# Mutating a nanobody against a DUF4376 domain-containing protein

Target, a DUF4376 domain-containing protein from Lactobacillales: MKIYIELKKLKNTLDYRILAEKMWFPGMELSHVGNTETFQESYELSLKWDKFLDSEEWNKKNSEFDPENIAVEPIRNQTILCCETKHVNILTVDKRALFIMVSELAKEVDGLISEDDMENWITANDFEKKHQAILNLTFEEANNISLKEDSVLAVINEPWESEV

Starting nanobody, numbered sequentially along the chain: DVQLQESGGGLVQAGGSLRLSCAASGSTFFAFFMGWWRQAPGKEREFVARIFFDVDTSLADSVKGRFTISIDSAENTLALQMNRLKPEDTAVYYCFAGNWNEYWGQGTQVTVSS

Predicted structure:
């Protein structure tokens, strides 16, 4: 899943650990690529909730899928941020996390958001209204939905996969 | 494509009751959670009630004890039972359904007069 943000500033003041804790929950087991400097100076970061280290329920499911990676990087000569997930079909807990990342970054950079490959652009406030049913979920609610979704998403092909 | 259609809205006196329904049209539909939001004139859309996996429910504090959310398994529809209605319950009520996609209904008007 890809969401784009207008980039008007080359730097930000966000702490990536605080951002990750907003995306999931305080004290979560986090894997990351990038650090404070790469994130604040160049908007390069990849975040992953290590759910198999944090959740006995996830450990017991024997999920076929690794924890989702949620990343941000600049594109178009540092005029656009691309926020993306590894998969198009993602768990609600990771969809909620992506929407929080996008909302927090768009507000930090005072940028518009595109969910349709940069064809249409909306404000961060309109993005939050559009996705309020997901963003209104607590982490626990989103995670409980995701434990059920995991079995269903395992049989849904990604766009690069052939299906009969 | 899945489309949600609300019904059962209307005009009712304060202290009265209404029952809203939400039906899904289209292919076989499956949702992990469903709910109701409402929008009063000049206000932001706000959460009213949601149901997870047909059993676990959550309600906004302003409607607890007056509203009940349920799934009608015979009709395969989401329902919102609204009792002891107040003028402040006047709003457009929207159905939501979530799976890997997000679906919103078109809304149904509820007007509570004194």
């Amino acid at each position: 899943m890809k969401i784009y943000i207008e980039l008007k500033k080359l730097k930000n003041t966000l702490d990536y650990r605080i951002l990750a804790e907003k995306m999931w929950f305080p004290g979560m087991e986090l894997s990351h690529v990038g650090n404070t400097e790469t994130f604040q100076e160049s908007y390069e970061l990849s975040l992953k909730w290590d759910k198999f280290l944090d959740s006995e329920e996830w450990n017991k499911k024997n999920s076929e899928f690794d924890p989702e990676n949620i990343a941000v990087e600049p594109i178009r000569n540092q005029t656009i941020l691309c926020c993306e997930t590894k998969h198009v079909n993602i768990l609600t807990v990771d969809k909620r996390a992506l929407f929080i990342m996008v909302s927090e970054l768009a507000k930090e950079v005072d940028g518009l958001i595109s969910e349709d490959d940069m064809e249409n652009w909306i404000t961060a406030n309109d993005f939050e209204k559009k996705h309020q049913a997901i963003l209104n979920l607590t982490f626990e609610e989103a995670n409980n939905i995701s434990l059920k979704e995991d079995s269903v998403l395992a049989v849904i092909n990604e766009p690069w996969e052939s299906e009969v | 494509d899945v489309q949600l259609q609300e019904s059962g809205g209307g005009l009712v006196q304060a202290g009265g009751s209404l029952r809203l329904s939400c039906a899904a049209s289209g292919s076989t539909f499956f949702a992990f959670f469903m709910g109701w939001w409402r929008q009063a004139p000049g206000k932001e859309r706000e959460f009213v009630a949601r149901i997870f996996f047909d059993v676990d429910t959550s309600l906004a504090d302003s409607v607890k004890g007056r509203f009940t959310i349920s799934i009608d398994s015979a009709e395969n529809t989401l329902a919102l039972q609204m009792n002891r209605l107040k003028p402040e319950d006047t709003a457009v009520y929207y159905c939501f359904a979530g799976n890997w996609n997000e679906y919103w209904g078109q809304g149904t008007q509820v007007t509570v007069s004194s």

All structures and binding changes here were predicted by computer, and none was measured in the lab.

## Isoleucine in place of Phe52

The nanobody's Phe52, in CDR2, lay against the target's Leu137, Glu141 and Ile145. With isoleucine there, the variant outperformed the starting design in silico and became the baseline.

Ile52 kept Glu141 and Ile145 but gave up Leu137, while the nanobody's Phe47 picked up the target's Asn136. A compact, branched side chain may have let the neighboring surfaces settle together.

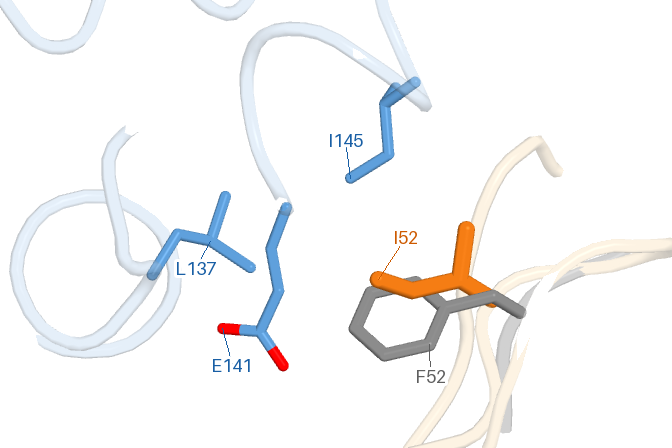
Isoleucine (orange, new) in place of Phe52 (gray, old), with the target's Leu137, Glu141 and Ile145 in blue. Only one of the repeated predictions is pictured each time, with dashes for its possible hydrogen bonds; a bond that most other predictions lack is treated as absent in the text.

## Tryptophan in place of Phe32, proline in place of Val55, asparagine in place of Phe96

Phe32 in CDR1 touched the target's Ile145, Lys148 and Glu149, Val55 in CDR2 met its Asn144, and Phe96 in CDR3 covered its Ala133. Together, the three mutations were computed to be unfavorable and were dropped.

Trp32 added the target's Val152, but Pro55 made no lasting contact and Asn96 only grazed Ala133. The nanobody's Trp37 and Trp104 also lost Ala133. Loosening this nonpolar cluster could explain the result, though no single mutation can be blamed.

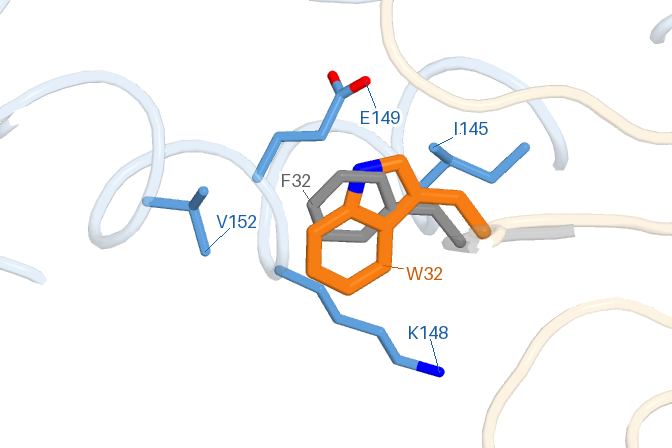
Tryptophan in place of Phe32, with the target's Ile145, Lys148, Glu149 and Val152.

## Leucine in place of Ile52

Ile52 rested on the target's Glu141 and Ile145. Its isomer leucine was expected to hurt binding, so isoleucine stayed.

Leu52 touched the same residues, leaving the contacts no help as an explanation. Isoleucine branches closer to the backbone, and that shape may fit better here.

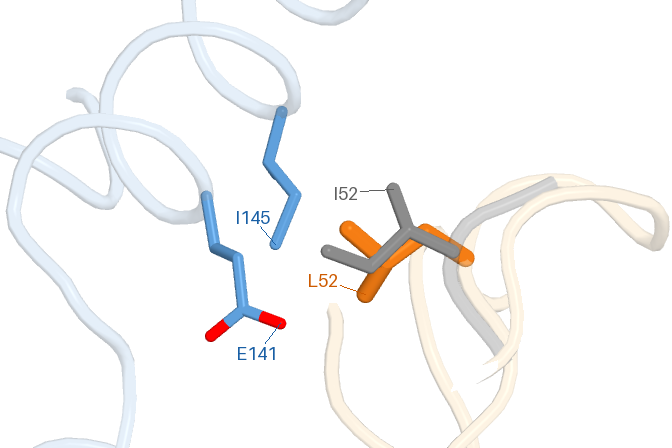
Leucine in place of Ile52, beside the target's Glu141 and Ile145.

## Glycine in place of Phe30

Phe30, in CDR1, only brushed the target's Val152. The glycine variant underperformed in silico and was set aside.

Gly30 had no steady partner on the target. Since the lost contact was so light, the cost may instead have come from glycine making the loop more flexible.

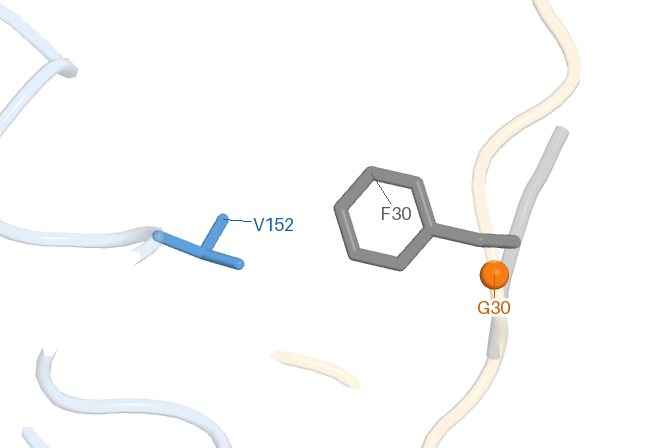
Glycine in place of Phe30, near the target's Val152.

## Isoleucine in place of Trp100

In CDR3, Trp100 sat against the target's Val152, Leu153 and Ile156 and formed a backbone hydrogen bond with its Lys95. Isoleucine left predicted binding essentially unchanged, and the baseline stood.

Ile100 kept the hydrogen bond, Leu153 and Ile156, trading Val152 for the target's Asn89. This nonpolar patch apparently did not require tryptophan's large double ring.

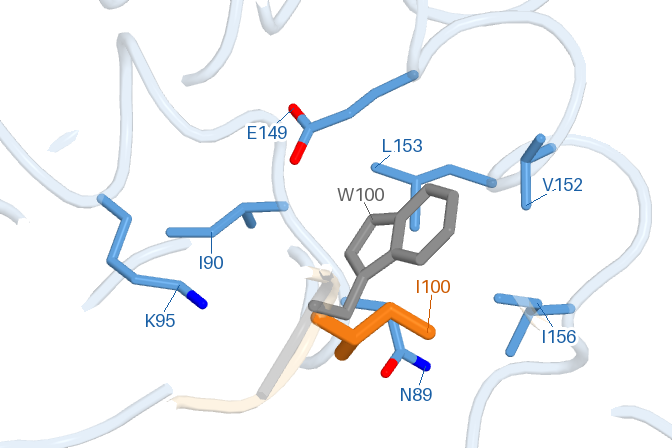
Isoleucine in place of Trp100, with the target's Asn89, Ile90, Lys95, Glu149, Val152, Leu153 and Ile156.

## Phenylalanine in place of Trp100

This mutation replaced the same tryptophan, with its hold on the target's Lys95, Val152, Leu153 and Ile156. The variant was expected to be a stronger binder and took over as the baseline.

Phe100 preserved all those contacts and also reached the target's Ile90 and Glu149. A single flat ring probably filled the site more snugly than either tryptophan or isoleucine.

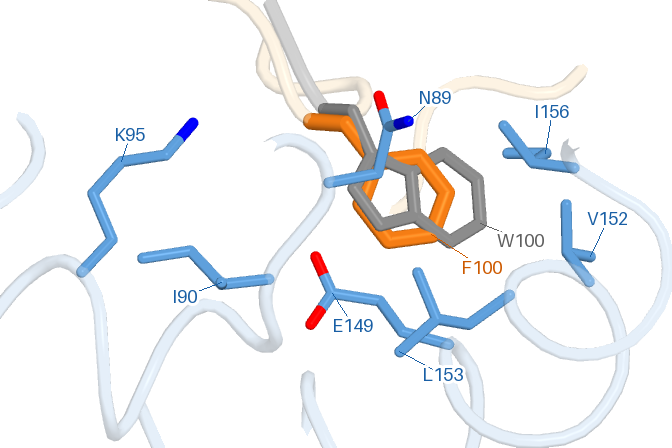
Phenylalanine in place of Trp100, among the target's Asn89, Ile90, Lys95, Glu149, Val152, Leu153 and Ile156.

## Isoleucine in place of Phe33

Phe33, in CDR1, bridged the target's Ile134, Leu137 and Ile145. Isoleucine was computed to be strongly unfavorable and was rejected.

Ile33 reached only Ile145. Other contacts shifted too: the nanobody's Phe47 and Arg50 both lost the target's Asn136, and gains elsewhere did not compensate. The ring's reach was probably needed to span this hydrophobic patch.

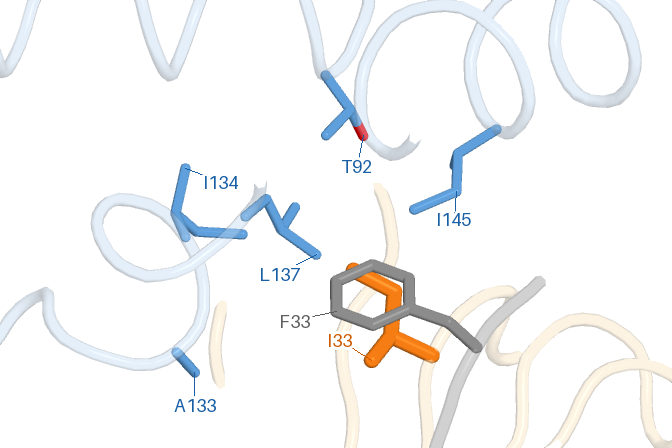
Isoleucine in place of Phe33, with the target's Thr92, Ala133, Ile134, Leu137 and Ile145.

## Threonine in place of Ser58

Ser58, in CDR2, was hydrogen-bonded to the target's Glu141. The threonine variant performed about equally in silico, so serine remained.

Thr58 made the same bond. Both residues offer a hydroxyl to the glutamate, and the extra methyl group seemed to add nothing.

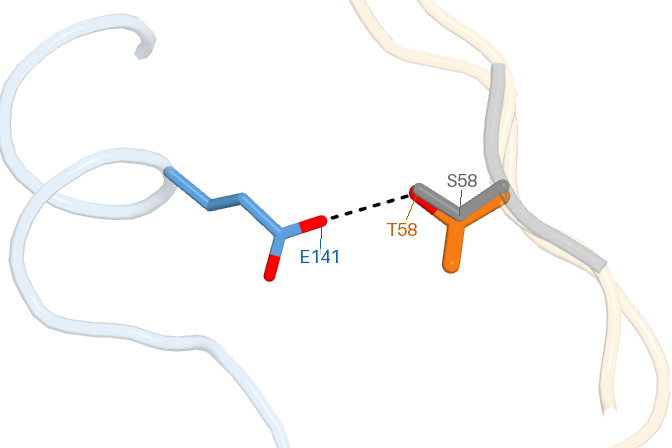
Threonine in place of Ser58, next to the target's Glu141.

## Glycine in place of Val55

Val55 leaned on the target's Asn144. Removing its side chain gave a variant expected to bind more weakly, and valine was retained.

Gly55 held no steady contact. The nanobody's Asp56 gained a salt bridge to the target's Lys148, but its Phe32 lost that lysine and its Phe33 lost Leu137. Valine may have helped to steady CDR2 and the overall pose.

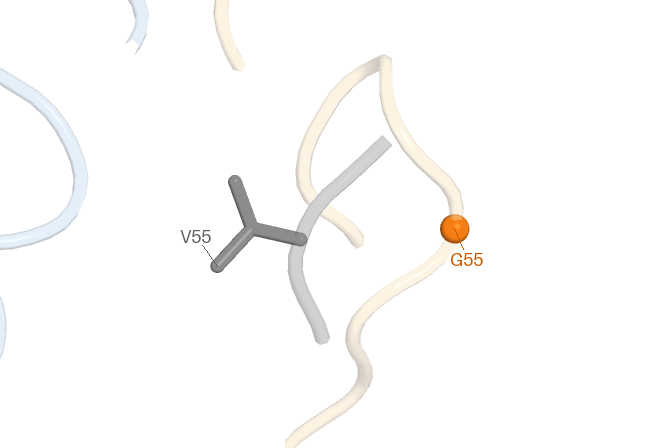
Glycine in place of Val55, with the old nanobody laid onto the new pose and no target residue close enough to draw.

## Valine in place of Phe53, methionine in place of Phe96, isoleucine in place of Glu102

Phe53 in CDR2 skimmed the target's Lys148. In CDR3, Phe96 covered the target's Ala133, while Glu102 hydrogen-bonded to its His131 and touched its Ile134. The combination was expected to help binding, and all three mutations entered the baseline.

Val53 formed a backbone hydrogen bond with Lys148, Met96 stayed on Ala133, and Ile102 gave up His131 to lie against Ala133 and Ile134. Nonpolar cover may suit that spot better than a charged group, though this variant could not apportion the credit.

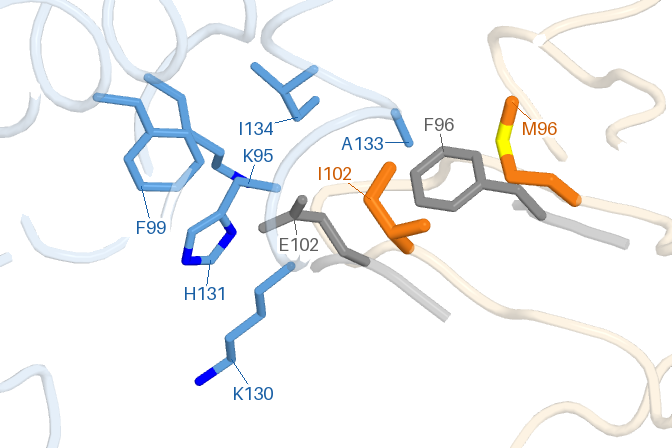
Isoleucine in place of Glu102 and methionine in place of Phe96, with the target's Lys95, Phe99, Lys130, His131, Ala133 and Ile134.

## Valine in place of Phe30

In the current baseline, Phe30 rested on the target's Val152. Valine made no appreciable difference in silico and was not adopted.

Val30 lacked any persistent contact, suggesting that the ring's touch on Val152 contributed little.

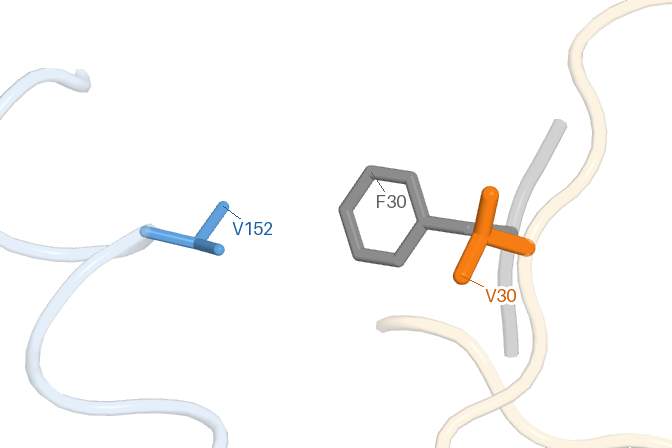
Valine in place of Phe30, near the target's Val152.

## Serine in place of Phe30

Here a small polar residue replaced the ring that met the target's Val152. The change was computed to be roughly neutral, and Phe30 stayed.

Ser30 also lost the contact. Tolerance of both valine and serine suggested that glycine's penalty came from flexibility, although glycine was tested on an earlier baseline.

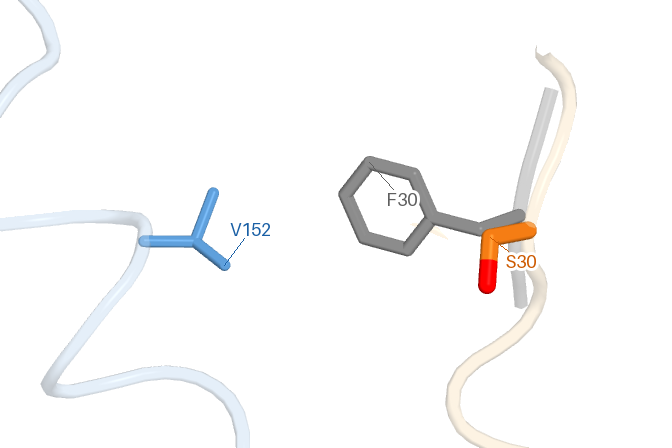
Serine in place of Phe30, near the target's Val152.

## Serine in place of Phe30, phenylalanine in place of Met96, glutamate in place of Ile102

Phe30 touched the target's Val152, Met96 its Ala133, and Ile102 both Ala133 and Ile134. This variant underperformed the baseline in silico and was discarded.

Ser30 had no stable partner, Phe96 still met Ala133, and Glu102 regained the hydrogen bond to the target's His131 while leaving Ala133. Because serine alone had been neutral, the two CDR3 reversions were the likely cause, individually or jointly. Restoring a hydrogen bond did not guarantee a better prediction.

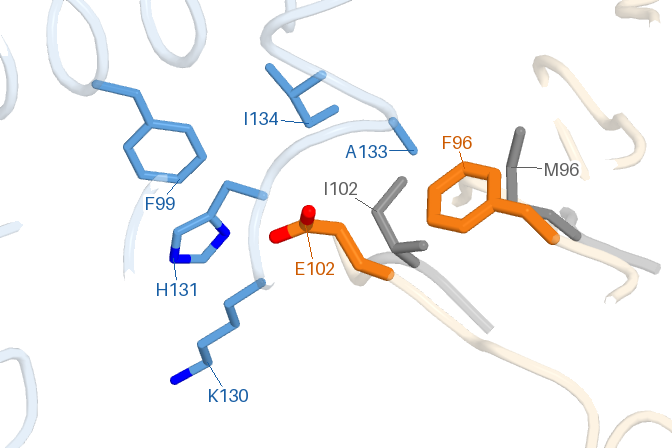
Glutamate in place of Ile102 and phenylalanine in place of Met96, with the target's Phe99, Lys130, His131, Ala133 and Ile134.

## Tyrosine in place of Phe32, valine in place of Ile52, isoleucine in place of Val53

Phe32 contacted the target's Lys148, Glu149 and Val152, Ile52 its Glu141 and Ile145, and Val53 its Lys148 through a backbone hydrogen bond. Predicted binding hardly moved, so the baseline was kept.

Tyr32 exchanged Val152 for Ile145, while Val52 and Ile53 preserved their predecessors' contacts. Keeping a ring at 32 and beta-branched residues at 52 and 53 probably conserved the fit, though opposing effects could have canceled.

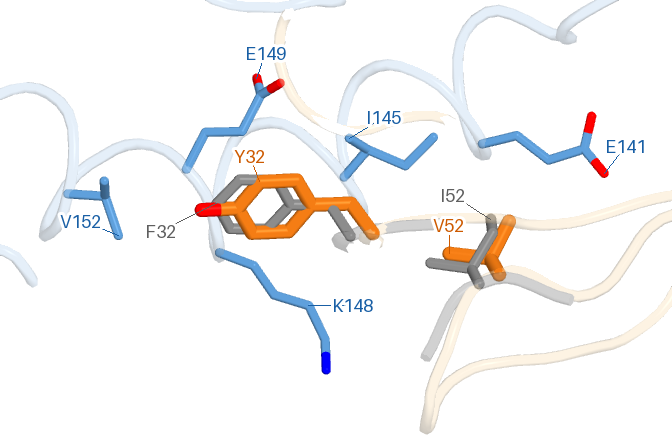
Tyrosine in place of Phe32 and valine in place of Ile52, with the target's Glu141, Ile145, Lys148, Glu149 and Val152.

## Threonine in place of Val55, alanine in place of Ser58, alanine in place of Met96

Val55 lay against the target's Asn144 and Lys148, Ser58 now only just reached its Glu141, and Met96 covered its Ala133. These mutations were expected to hurt binding severely and were not kept.

The complex could not be modeled reliably, so no new contacts could be read. Losing nonpolar surface at 55 and 96, along with the hydroxyl at 58, may have weakened several sites at once.

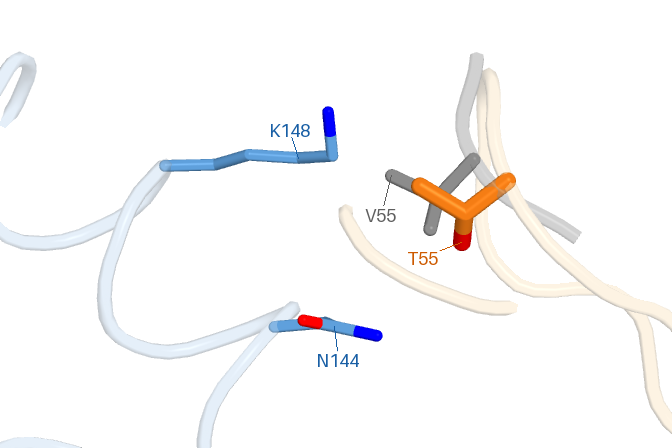
Threonine in place of Val55, with the target's Asn144 and Lys148.

## What this target wants from a binder

The best design carried Ile52, Val53, Met96, Phe100 and Ile102. It far outperformed the starting nanobody in silico, with a confidently predicted interface.

Its sequence: DVQLQESGGGLVQAGGSLRLSCAASGSTFFAFFMGWWRQAPGKEREFVARIIVDVDTSLADSVKGRFTISIDSAENTLALQMNRLKPEDTAVYYCMAGNFNIYWGQGTQVTVSS

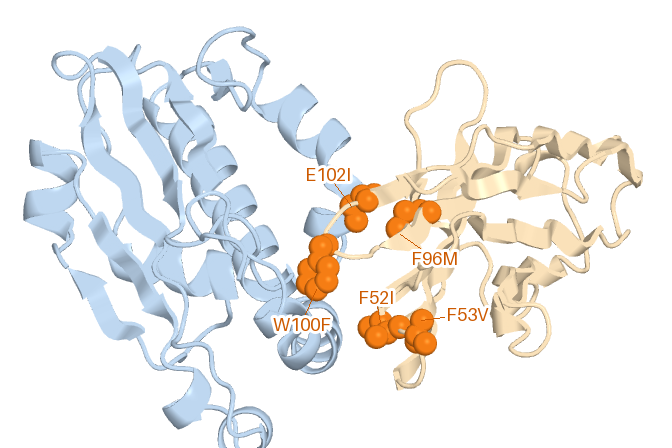
The whole final complex, with the target in pale blue, the nanobody in pale orange and side chains that differ from the start as orange spheres.

The predictions favored well-fitted nonpolar side chains against a largely helical surface. Phenylalanine was preferred at nanobody position 33, over the target's Leu137 and Ile145, and at 100, against its Val152, Leu153 and Ile156. Position 52 favored isoleucine beside the target's Ile145, and 55 favored valine beside its Asn144. Methionine at 96 and isoleucine at 102 were favored as a pair around the target's Ala133.

The modeled interface also retained a ring at 32, the framework's Trp37 and Trp104 on Ala133, and salt bridges from the nanobody's Glu44 and Arg50 to the target's Lys129 and Glu141. Positions 30 and 58 allowed some latitude.

The predictions argued against isoleucine at 33, leucine at 52 and glycine at 30 or 55. Small or polar residues at 96 also looked risky, though they appeared only alongside other mutations.